# Substitutions in a minibinder against a TsaA-like domain

The starting design was a 63-residue minibinder with three helices, directed at a TsaA-like domain-containing protein.

Target: MKNSYVIQPIGRISYENNMCCLHLDKTYISGIKNLNGFKYLQIIWWGHLNDNPKSRSTLIINKPYKTAPKQLGVFATRSDSRPNPILITTIEVIKIDEQTGEIYTPYIDAEDGTFILNIKPYHKMERVKDCVVPGWCKHWPEWYEDTESFNWKDEFSFEA

Starting design: PIDDTPEEIERVAKEFYKKSSTQKEFLKSIEKLLAELESEKAKNFLLKVRARVMRKFTSFVLN

Predicted structure:
């Protein structure tokens, strides 16, 4: 039999005071010591809205993009519907309060109250020069900053 | 001026989504609406709706 693993949330996301805030549970506050200075973080969070049998049984996605093959395996996508809905968002940091365990960001695409599973700093060497991708997505934005100006609605084969 | 009920805020945000081709256009519209809202509760609700709607732009590609 496969072994199961237990993951505990380390905090949650909230929308308060006209901002998005990541609140670390008291136990984990010391884990962000000296995190100040990193402008970008990777936030690993639990996709609770897709934590159901139908979503978690998804292994094949039919032509999610107009340029894609007829079928993609779920692991060739970043779909929220997947066996373990562990999701990753790169965020910009406005402010980190290391004493209170609070991280402020302009935006994250997670629901209010979403559990945070982990936080990692974004390092410069995560960028890969000459990133090779399949032909069907080679026209997608080159840099993260370019994604907001791309017409994703026109790219998808179905209405989201 | 917009009625700041949850129902009206959600309706207007969905209209912004329908009219926007890009995240940038959508976010500009949201920023303008945030500036028009007076209640902190209404502003926070709009940010919750923004997060929900933004997933429609980035589902399958960025999470």

The binder's third helix ran from target Tyr15 and Asn18 past the acidic loop spanning Asp109 to Asp112. Its end and the short tail lay among target Tyr65, Trp140, Trp152 and Phe158, while the start of the second helix met target Glu148.

All structures and outcomes here were computed, and none was measured. Each design was made from the best so far, called the parent, and every substitution refers to the binder.

## 1. Positions 17, 57, 62 and 63

The first design combined p.Tyr17His, p.Phe57Trp, p.Leu62Phe and p.Asn63His. Tyr17, in the first helix, and Phe57, in the third, had touched target Lys153. In the tail, Leu62 had packed against target Thr147, and Asn63 had hydrogen-bonded to target Ile88 and Asp109.

Under these substitutions, the predicted interface became stronger, and this design became the parent. Trp57 and Phe62 both reached target Trp152, while His63 added target Trp45 and a hydrogen bond to Asp80. The larger rings probably filled the site better, though none was tested alone.

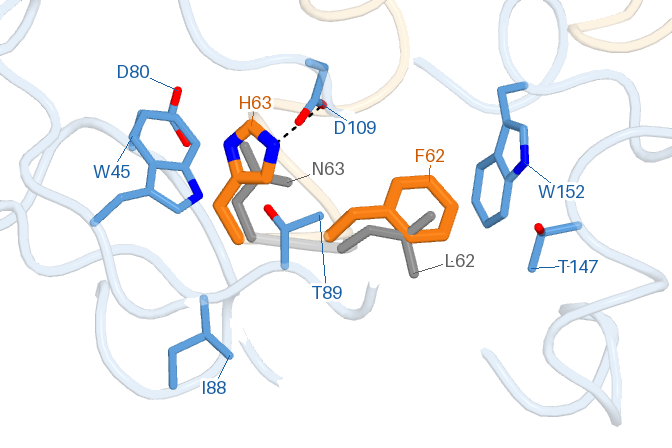
The substitutions p.Asn63His and p.Leu62Phe near target Trp45, Asp80 and Trp152, with old side chains gray, new ones orange and target residues blue. Only one of the repeated predictions is pictured each time, with dashes for its possible hydrogen bonds; the discussion ignores those that don't recur across predictions.

## 2. Positions 56 and 61

Next came p.Lys56Ala and p.Val61Met, late in the third helix. Lys56 had touched target Ala160, and Val61 had rested against target Tyr65, Trp152 and Phe156.

Introducing them left predicted binding about level, and the parent stayed. Ala56 hardly reached the target, while Met61 added target Trp140. The aromatic pocket apparently accepted a longer nonpolar chain.

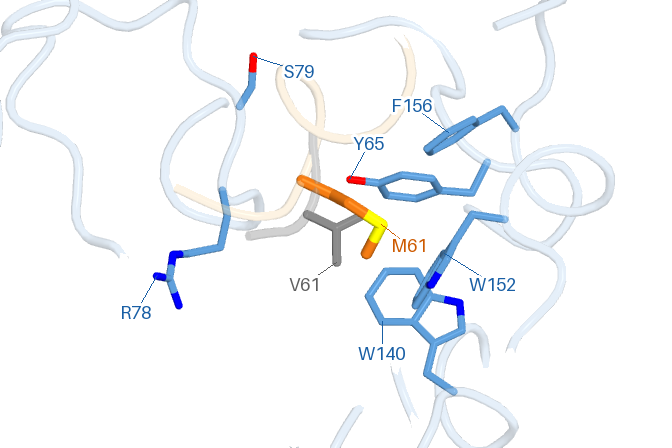
The substitution p.Val61Met among target Tyr65, Trp140, Trp152 and Phe156.

## 3. Positions 48 and 60

This design carried p.Lys48Tyr and p.Phe60Trp, both in the third helix. Lys48 had formed a salt bridge with target Asp112, and Phe60 had packed against target Ser79 and Phe158.

The variant showed a large predicted affinity loss. Tyr48 traded the salt bridge for a hydrogen bond to target Glu111. Trp60 touched more of the target, but binder Val61 lost target Tyr65. Either lost charge or crowding may have been responsible.

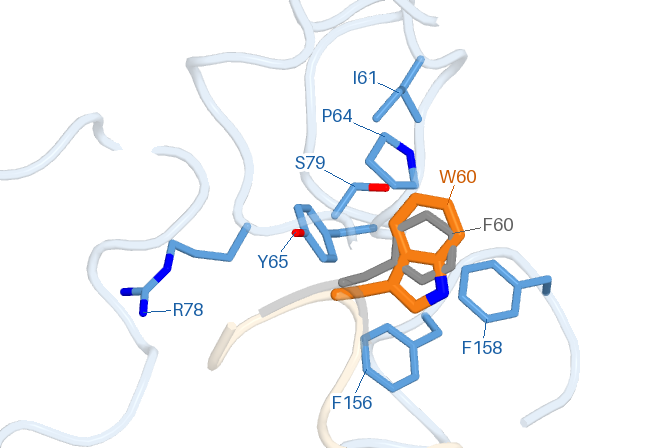
The substitution p.Phe60Trp near target Ile61, Pro64 and Phe158.

## 4. Positions 43 and 55

The substitutions p.Lys43Leu and p.Arg55Glu also lay in the third helix. Lys43 had touched target Asn18, and Arg55 had bonded to target Glu111 and the backbone of Asp109.

Under this pair, the predicted interface became far weaker. The binder could not be placed reliably, so its contacts were unknown. A carboxylate facing the acidic loop would plausibly be repelled.

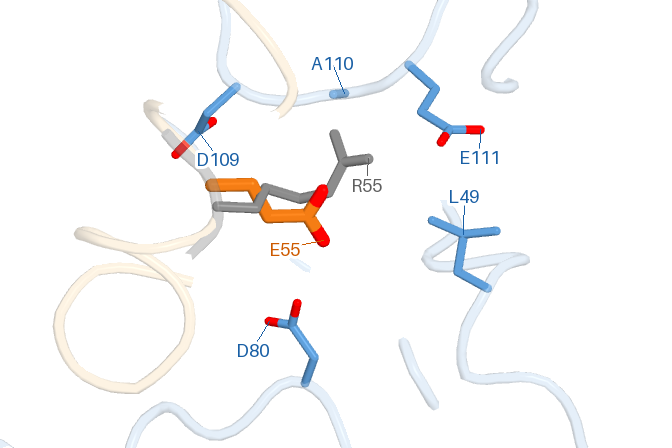
The substitution p.Arg55Glu with target Asp80, Asp109 and Glu111.

## 5. Positions 40 and 57

Here p.Glu40Lys accompanied p.Trp57Phe. Glu40, early in the third helix, had grazed target Asn17 and Asn18, and Trp57 had packed against target Trp152 and Lys153.

Introducing them lowered predicted binding. Lys40 remained peripheral, and Phe57 kept only target Lys153, suggesting that the smaller ring covered too little surface.

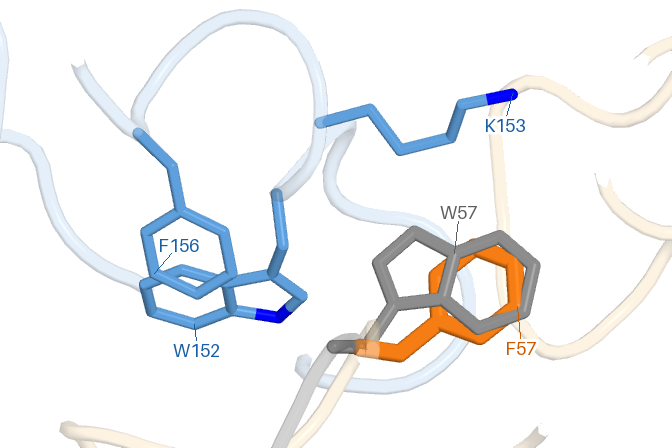
The substitution p.Trp57Phe beside target Trp152, Lys153 and Phe156.

## 6. Positions 23 and 60

This design paired p.Gln23Met with p.Phe60His. Gln23, opening the second helix, had met target Glu148, and Phe60 had lain against target Ser79 and Phe158.

The variant gave a predicted affinity gain and became the parent. Met23 added packing against target Trp152, and His60 sat against target Phe156 and Phe158. Binder His63 gained a backbone hydrogen bond to target Arg78. Extra nonpolar contact or a more compact ring could each have helped.

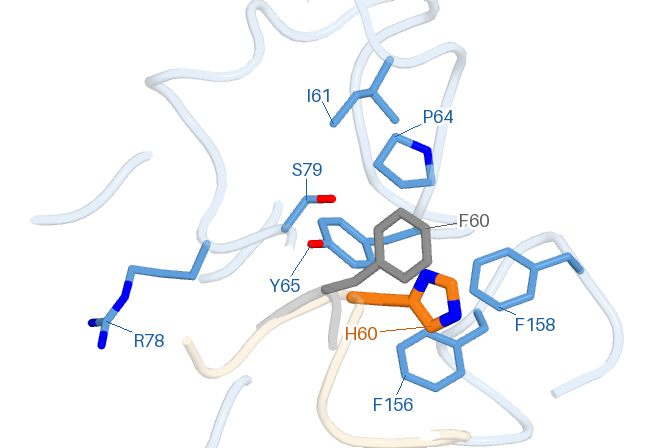
The substitution p.Phe60His near target Tyr65, Phe156 and Phe158.

## 7. Positions 34 and 53

The substitutions were p.Leu34Arg in the second helix and p.Val53Leu in the third. Neither old residue had touched the target consistently.

Under them, the predicted interface became weaker. Arg34 hydrogen-bonded to target Asn18 while binder Glu40 lost its own bond there, and Leu53 stayed clear of the target. This exchange did not readily explain the loss.

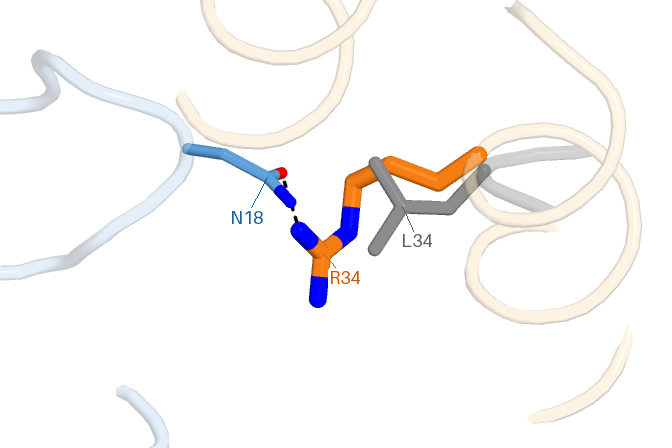
The substitution p.Leu34Arg beside target Asn18.

## 8. Positions 47, 55 and 62

This design combined p.Leu47Glu, p.Arg55Met and p.Phe62Arg. Leu47, midway along the third helix, had packed against target Tyr15, Asn18 and Met19. Arg55 had paired with target Glu111, and Phe62 had touched target Thr147 and Trp152.

Introducing them sharply lowered predicted binding. Glu47 lost target Tyr15, Met55 lost the salt bridge, and Arg62 left target Trp152 to pair with Asp109. The new ion pair apparently could not repay those losses.

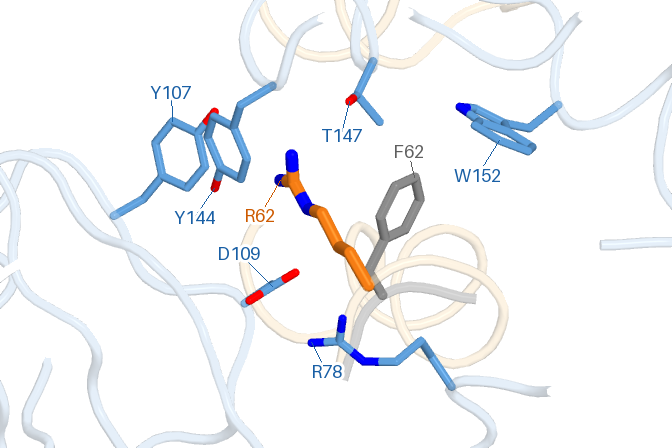
The substitution p.Phe62Arg near target Asp109, Tyr144 and Trp152.

## 9. Positions 21 and 51

Next were p.Ser21Asn and p.Ala51Ile. Ser21, in the first loop, had brushed target Asn151 and Trp152, and Ala51, in the third helix, had sat against target Asp109.

The variant showed a large predicted affinity loss. Asn21 touched target Asn151, and Ile51 added target Tyr15, Tyr107 and Ala110, but binder Leu47 lost target Tyr15 and Met19. The branched side chain may have wedged the helix away.

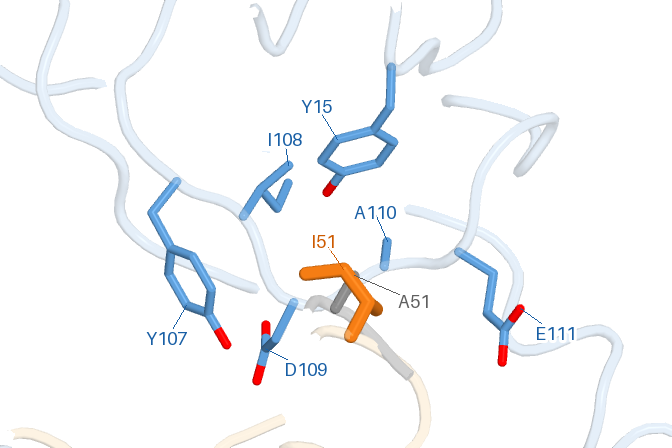
The substitution p.Ala51Ile among target Tyr15, Tyr107 and Asp109.

## 10. Positions 57 and 60

The substitutions p.Trp57Phe and p.His60Phe restored the starting residues. Trp57 had touched target Trp152 and Lys153, and His60 had touched target Phe156 and Phe158.

Under these reversions, the predicted interface became weaker. Phe60 spread toward target Ile61 and Pro64, but Phe57 lost target Trp152, and binder Ser59 lost target Asp80. The helix end probably seated less well despite the broader contact.

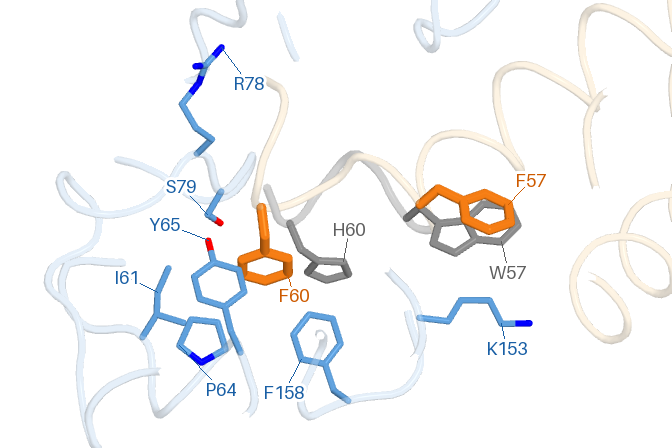
The substitutions p.His60Phe and p.Trp57Phe near target Tyr65, Lys153 and Phe158.

## 11. Positions 50, 60 and 61

This design carried p.Arg50Leu, p.His60Met and p.Val61Asp. Arg50, in the third helix, had hydrogen-bonded to the backbone of target Pro106, while His60 and Val61 had occupied the aromatic pocket.

Introducing them greatly lowered predicted binding, and no dependable arrangement of the complex emerged. Burying a carboxylate among rings was probably costly, though the other substitutions may have contributed.

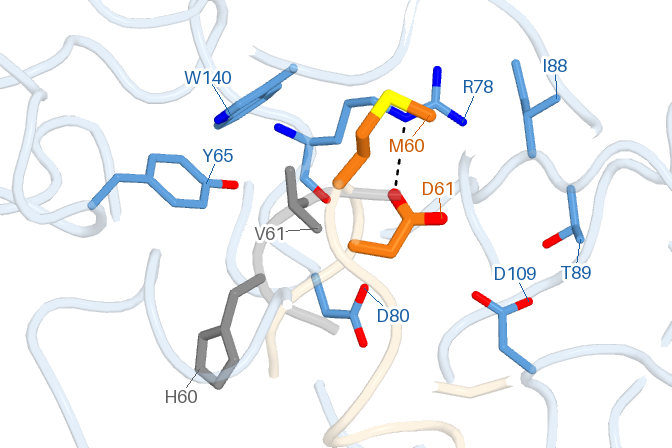
The substitutions p.Val61Asp and p.His60Met with target Tyr65, Arg78 and Trp140.

## 12. Positions 24, 47, 52 and 61

Here p.Lys24Arg, p.Leu47Phe, p.Arg52Lys and p.Val61Lys came together. Lys24, in the second helix, had met target Glu148, and Arg52, in the third, had paired with target Glu111. Leu47 and Val61 had packed against target Tyr15 and Tyr65, respectively.

The variant showed a large predicted affinity loss. Arg24 gained a salt bridge to target Glu148, but Lys52 formed none, Phe47 kept only target Asn18, and Lys61 lost target Tyr65. Charge in the aromatic pocket was again a plausible cost.

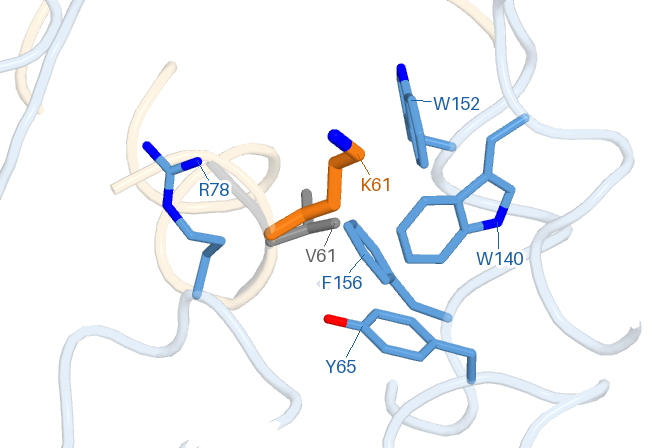
The substitution p.Val61Lys among target Tyr65, Trp140 and Trp152.

## 13. Positions 34, 38 and 53

This design combined p.Leu34Arg and p.Val53Leu with p.Glu38Arg, in the loop before the third helix. None of the old residues had made lasting contact with the target.

Under all three, the predicted interface became stronger, giving a new parent. Arg34 bonded to both the side chain and backbone of target Asn18, and binder Trp57 shifted onto target Phe156. Only p.Glu38Arg distinguished this design from design 7, yet Arg38, like Leu53, stayed off the target. It may have acted indirectly, through the loop's shape or long-range attraction to the acidic site.

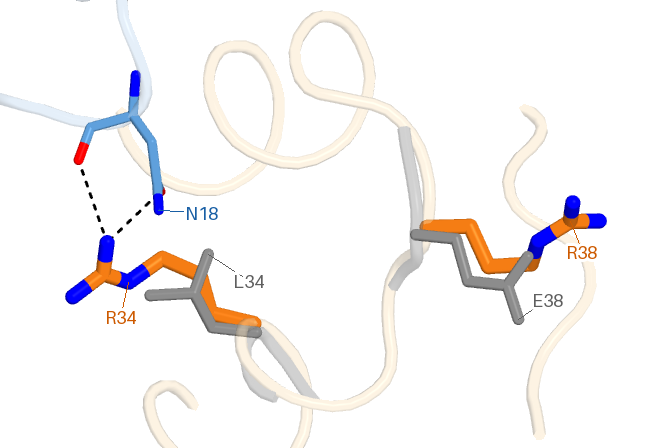
The substitutions p.Leu34Arg and p.Glu38Arg, drawn with target Asn18.

## 14. Positions 51 and 58

The substitutions p.Ala51Gly and p.Thr58Ser each removed a methyl group from the third helix. Ala51 had packed against target Asp109, and Thr58 had hydrogen-bonded to it.

Introducing them lowered predicted binding. Ser58 kept the bond, but Gly51 made only faint contact. Glycine may have left a gap and loosened the helix.

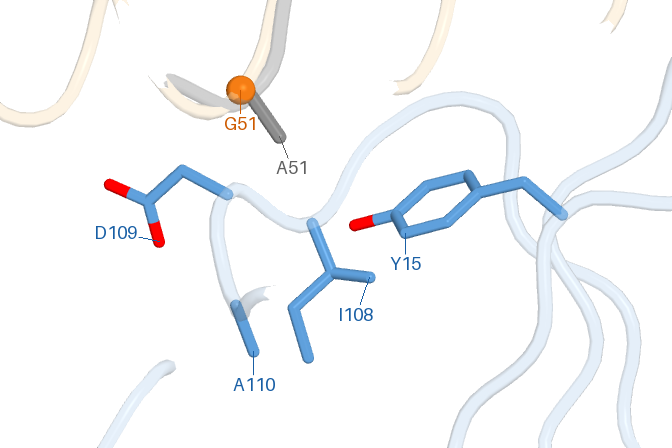
The substitution p.Ala51Gly near target Tyr15 and Asp109.

## 15. Positions 24, 52 and 61

Next came p.Lys24His, p.Arg52Ile and p.Val61Ala. Lys24 had met target Glu148, Arg52 had paired with target Glu111, and Val61 had sat in the aromatic pocket.

The variant showed a predicted affinity loss. His24 added a hydrogen bond to target Glu148, but Ile52 lost the salt bridge and Ala61 fell short of target Trp140 and Trp152. The pocket was probably underfilled.

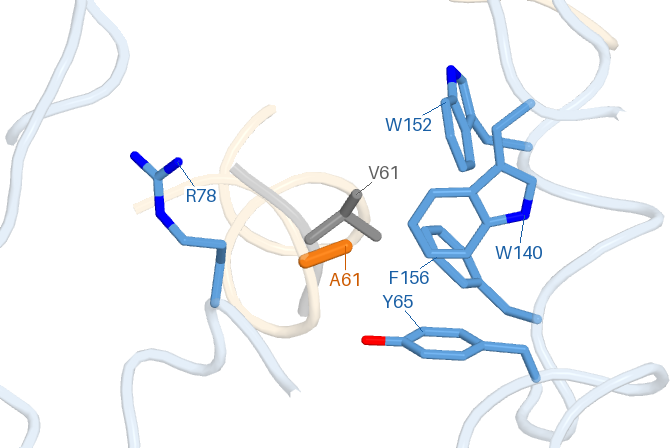
The substitution p.Val61Ala among target Tyr65, Trp140 and Phe156.

## 16. Positions 17, 43 and 57

This design carried p.His17Tyr, p.Lys43Arg and p.Trp57Phe. His17 had skimmed target Lys153 and Ala160, Lys43 had touched target Asn18, and Trp57 had rested on target Phe156.

Under these substitutions, the predicted interface became weaker. Tyr17 engaged target Lys153, Arg43 kept its contact, and Phe57 left target Phe156 for Lys153. As in designs 5 and 10, phenylalanine missed the target's rings, a possible shared cause.

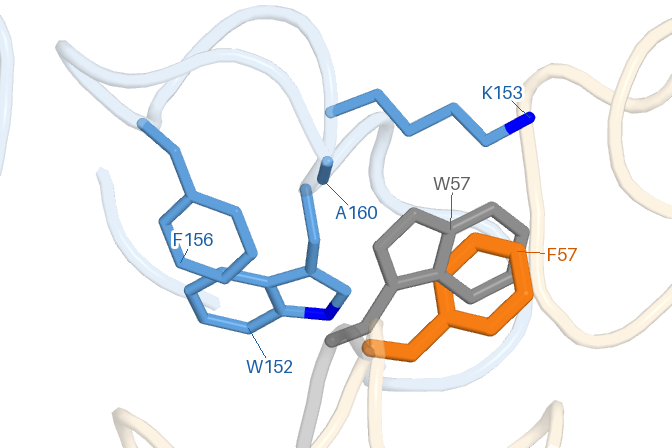
The substitution p.Trp57Phe near target Lys153 and Phe156.

## 17. Positions 43, 59, 62 and 63

Here p.Lys43Arg joined p.Ser59Phe, p.Phe62Leu and p.His63Asn. Lys43 had touched target Asn18, and Ser59, late in the third helix, had met target Asp80. Phe62 had reached target Trp152, and His63 had engaged target Trp45, Arg78 and Asp80.

Introducing them sharply lowered predicted binding. Arg43 and Phe59 kept their partners, but Leu62 and Asn63 lost those contacts, although Asn63 gained a hydrogen bond to target Thr89. Removing the tail's rings probably weakened its anchoring.

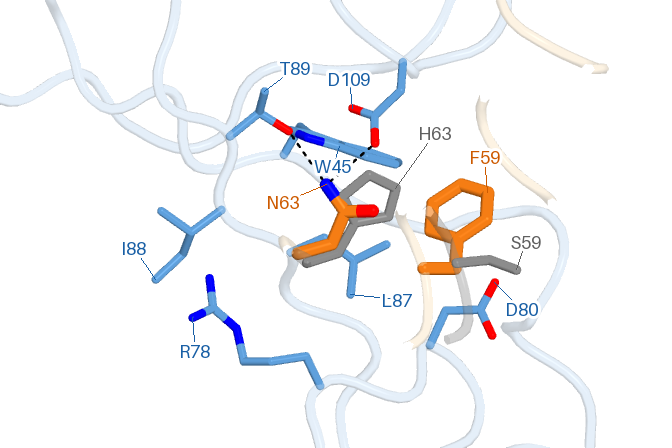
The substitutions p.His63Asn and p.Ser59Phe near target Trp45, Asp80 and Asp109.

## 18. Positions 17, 60 and 62

This design combined p.His17Tyr, p.His60Phe and p.Phe62Met. His17 had lain loosely by target Lys153, His60 against target Phe156 and Phe158, and Phe62 against target Thr147 and Trp152.

The variant showed a predicted affinity loss. Tyr17 gained hydrogen bonds and Met62 kept its partners, but Phe60 lost target Phe156. Binder His63 also lost the bond to target Arg78 gained in design 6, suggesting that histidine at position 60 helped to seat the tail.

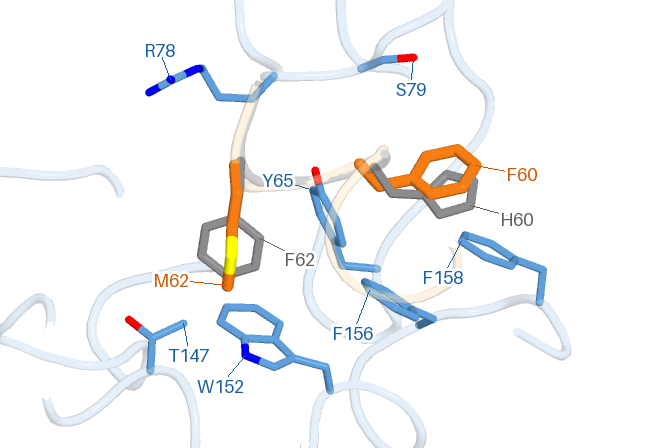
The substitutions p.His60Phe and p.Phe62Met near target Trp152, Phe156 and Phe158.

## 19. Positions 20 and 47

The substitutions were p.Ser20Thr and p.Leu47Met. Ser20, in the first loop, had grazed target Lys153, and Leu47 had packed against target Tyr15, Asn18 and Met19.

Under this pair, the predicted interface became weaker. Thr20 gained a backbone hydrogen bond to target Lys153, but Met47 kept only target Tyr15, and binder Arg34 lost target Asn18. Leucine seemed to fit this patch better than any replacement tried.

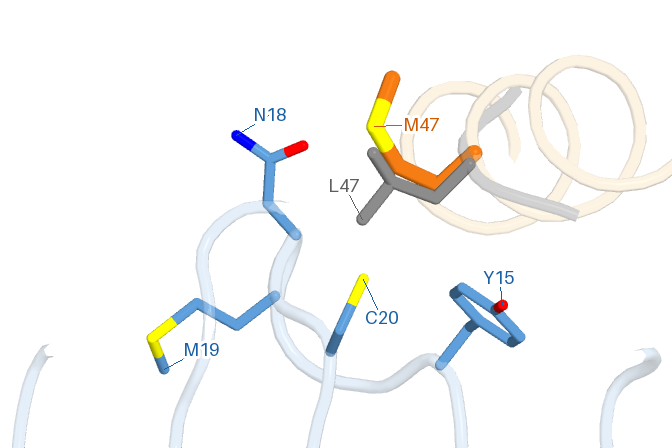
The substitution p.Leu47Met beside target Tyr15, Asn18 and Met19.

## The resulting design

Design 13 was the best overall, with a confidently modelled interface and much stronger predicted binding than the start. It carried p.Tyr17His, p.Gln23Met, p.Leu34Arg, p.Glu38Arg, p.Val53Leu, p.Phe57Trp, p.Phe60His, p.Leu62Phe and p.Asn63His.

Final design: PIDDTPEEIERVAKEFHKKSSTMKEFLKSIEKLRAELRSEKAKNFLLKVRARLMRKWTSHVFH

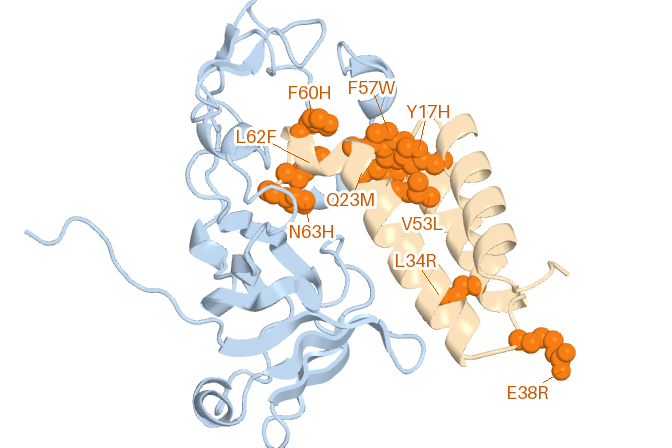
The whole final complex, with the target pale blue, the binder pale orange and side chains that differ from the start as orange spheres.

## What this target wants from a binder

The binder's third helix and tail carried most of the interface, though the preferences came mostly from grouped substitutions and remain inferences. Around the target's aromatic pocket, the predictions favored binder Trp57, His60 and Phe62, with a medium nonpolar residue, valine or methionine, at position 61. Binder His63 suited the site between target Trp45, Asp80 and Asp109, and binder Met23 added contact with target Trp152.

Along the helix, they favored Leu47 against target Tyr15 and Met19, the small Ala51 against target Asp109, and positively charged Lys48, Arg52 and Arg55 facing the target's acidic loop. Binder Arg34 and Leu53 were favored only alongside Arg38.

The predictions argued against charge at position 61, losing the basic residues along the acidic loop, bulk or glycine at position 51, and removing the tail's rings. New contacts offered little when established ones were lost to make them.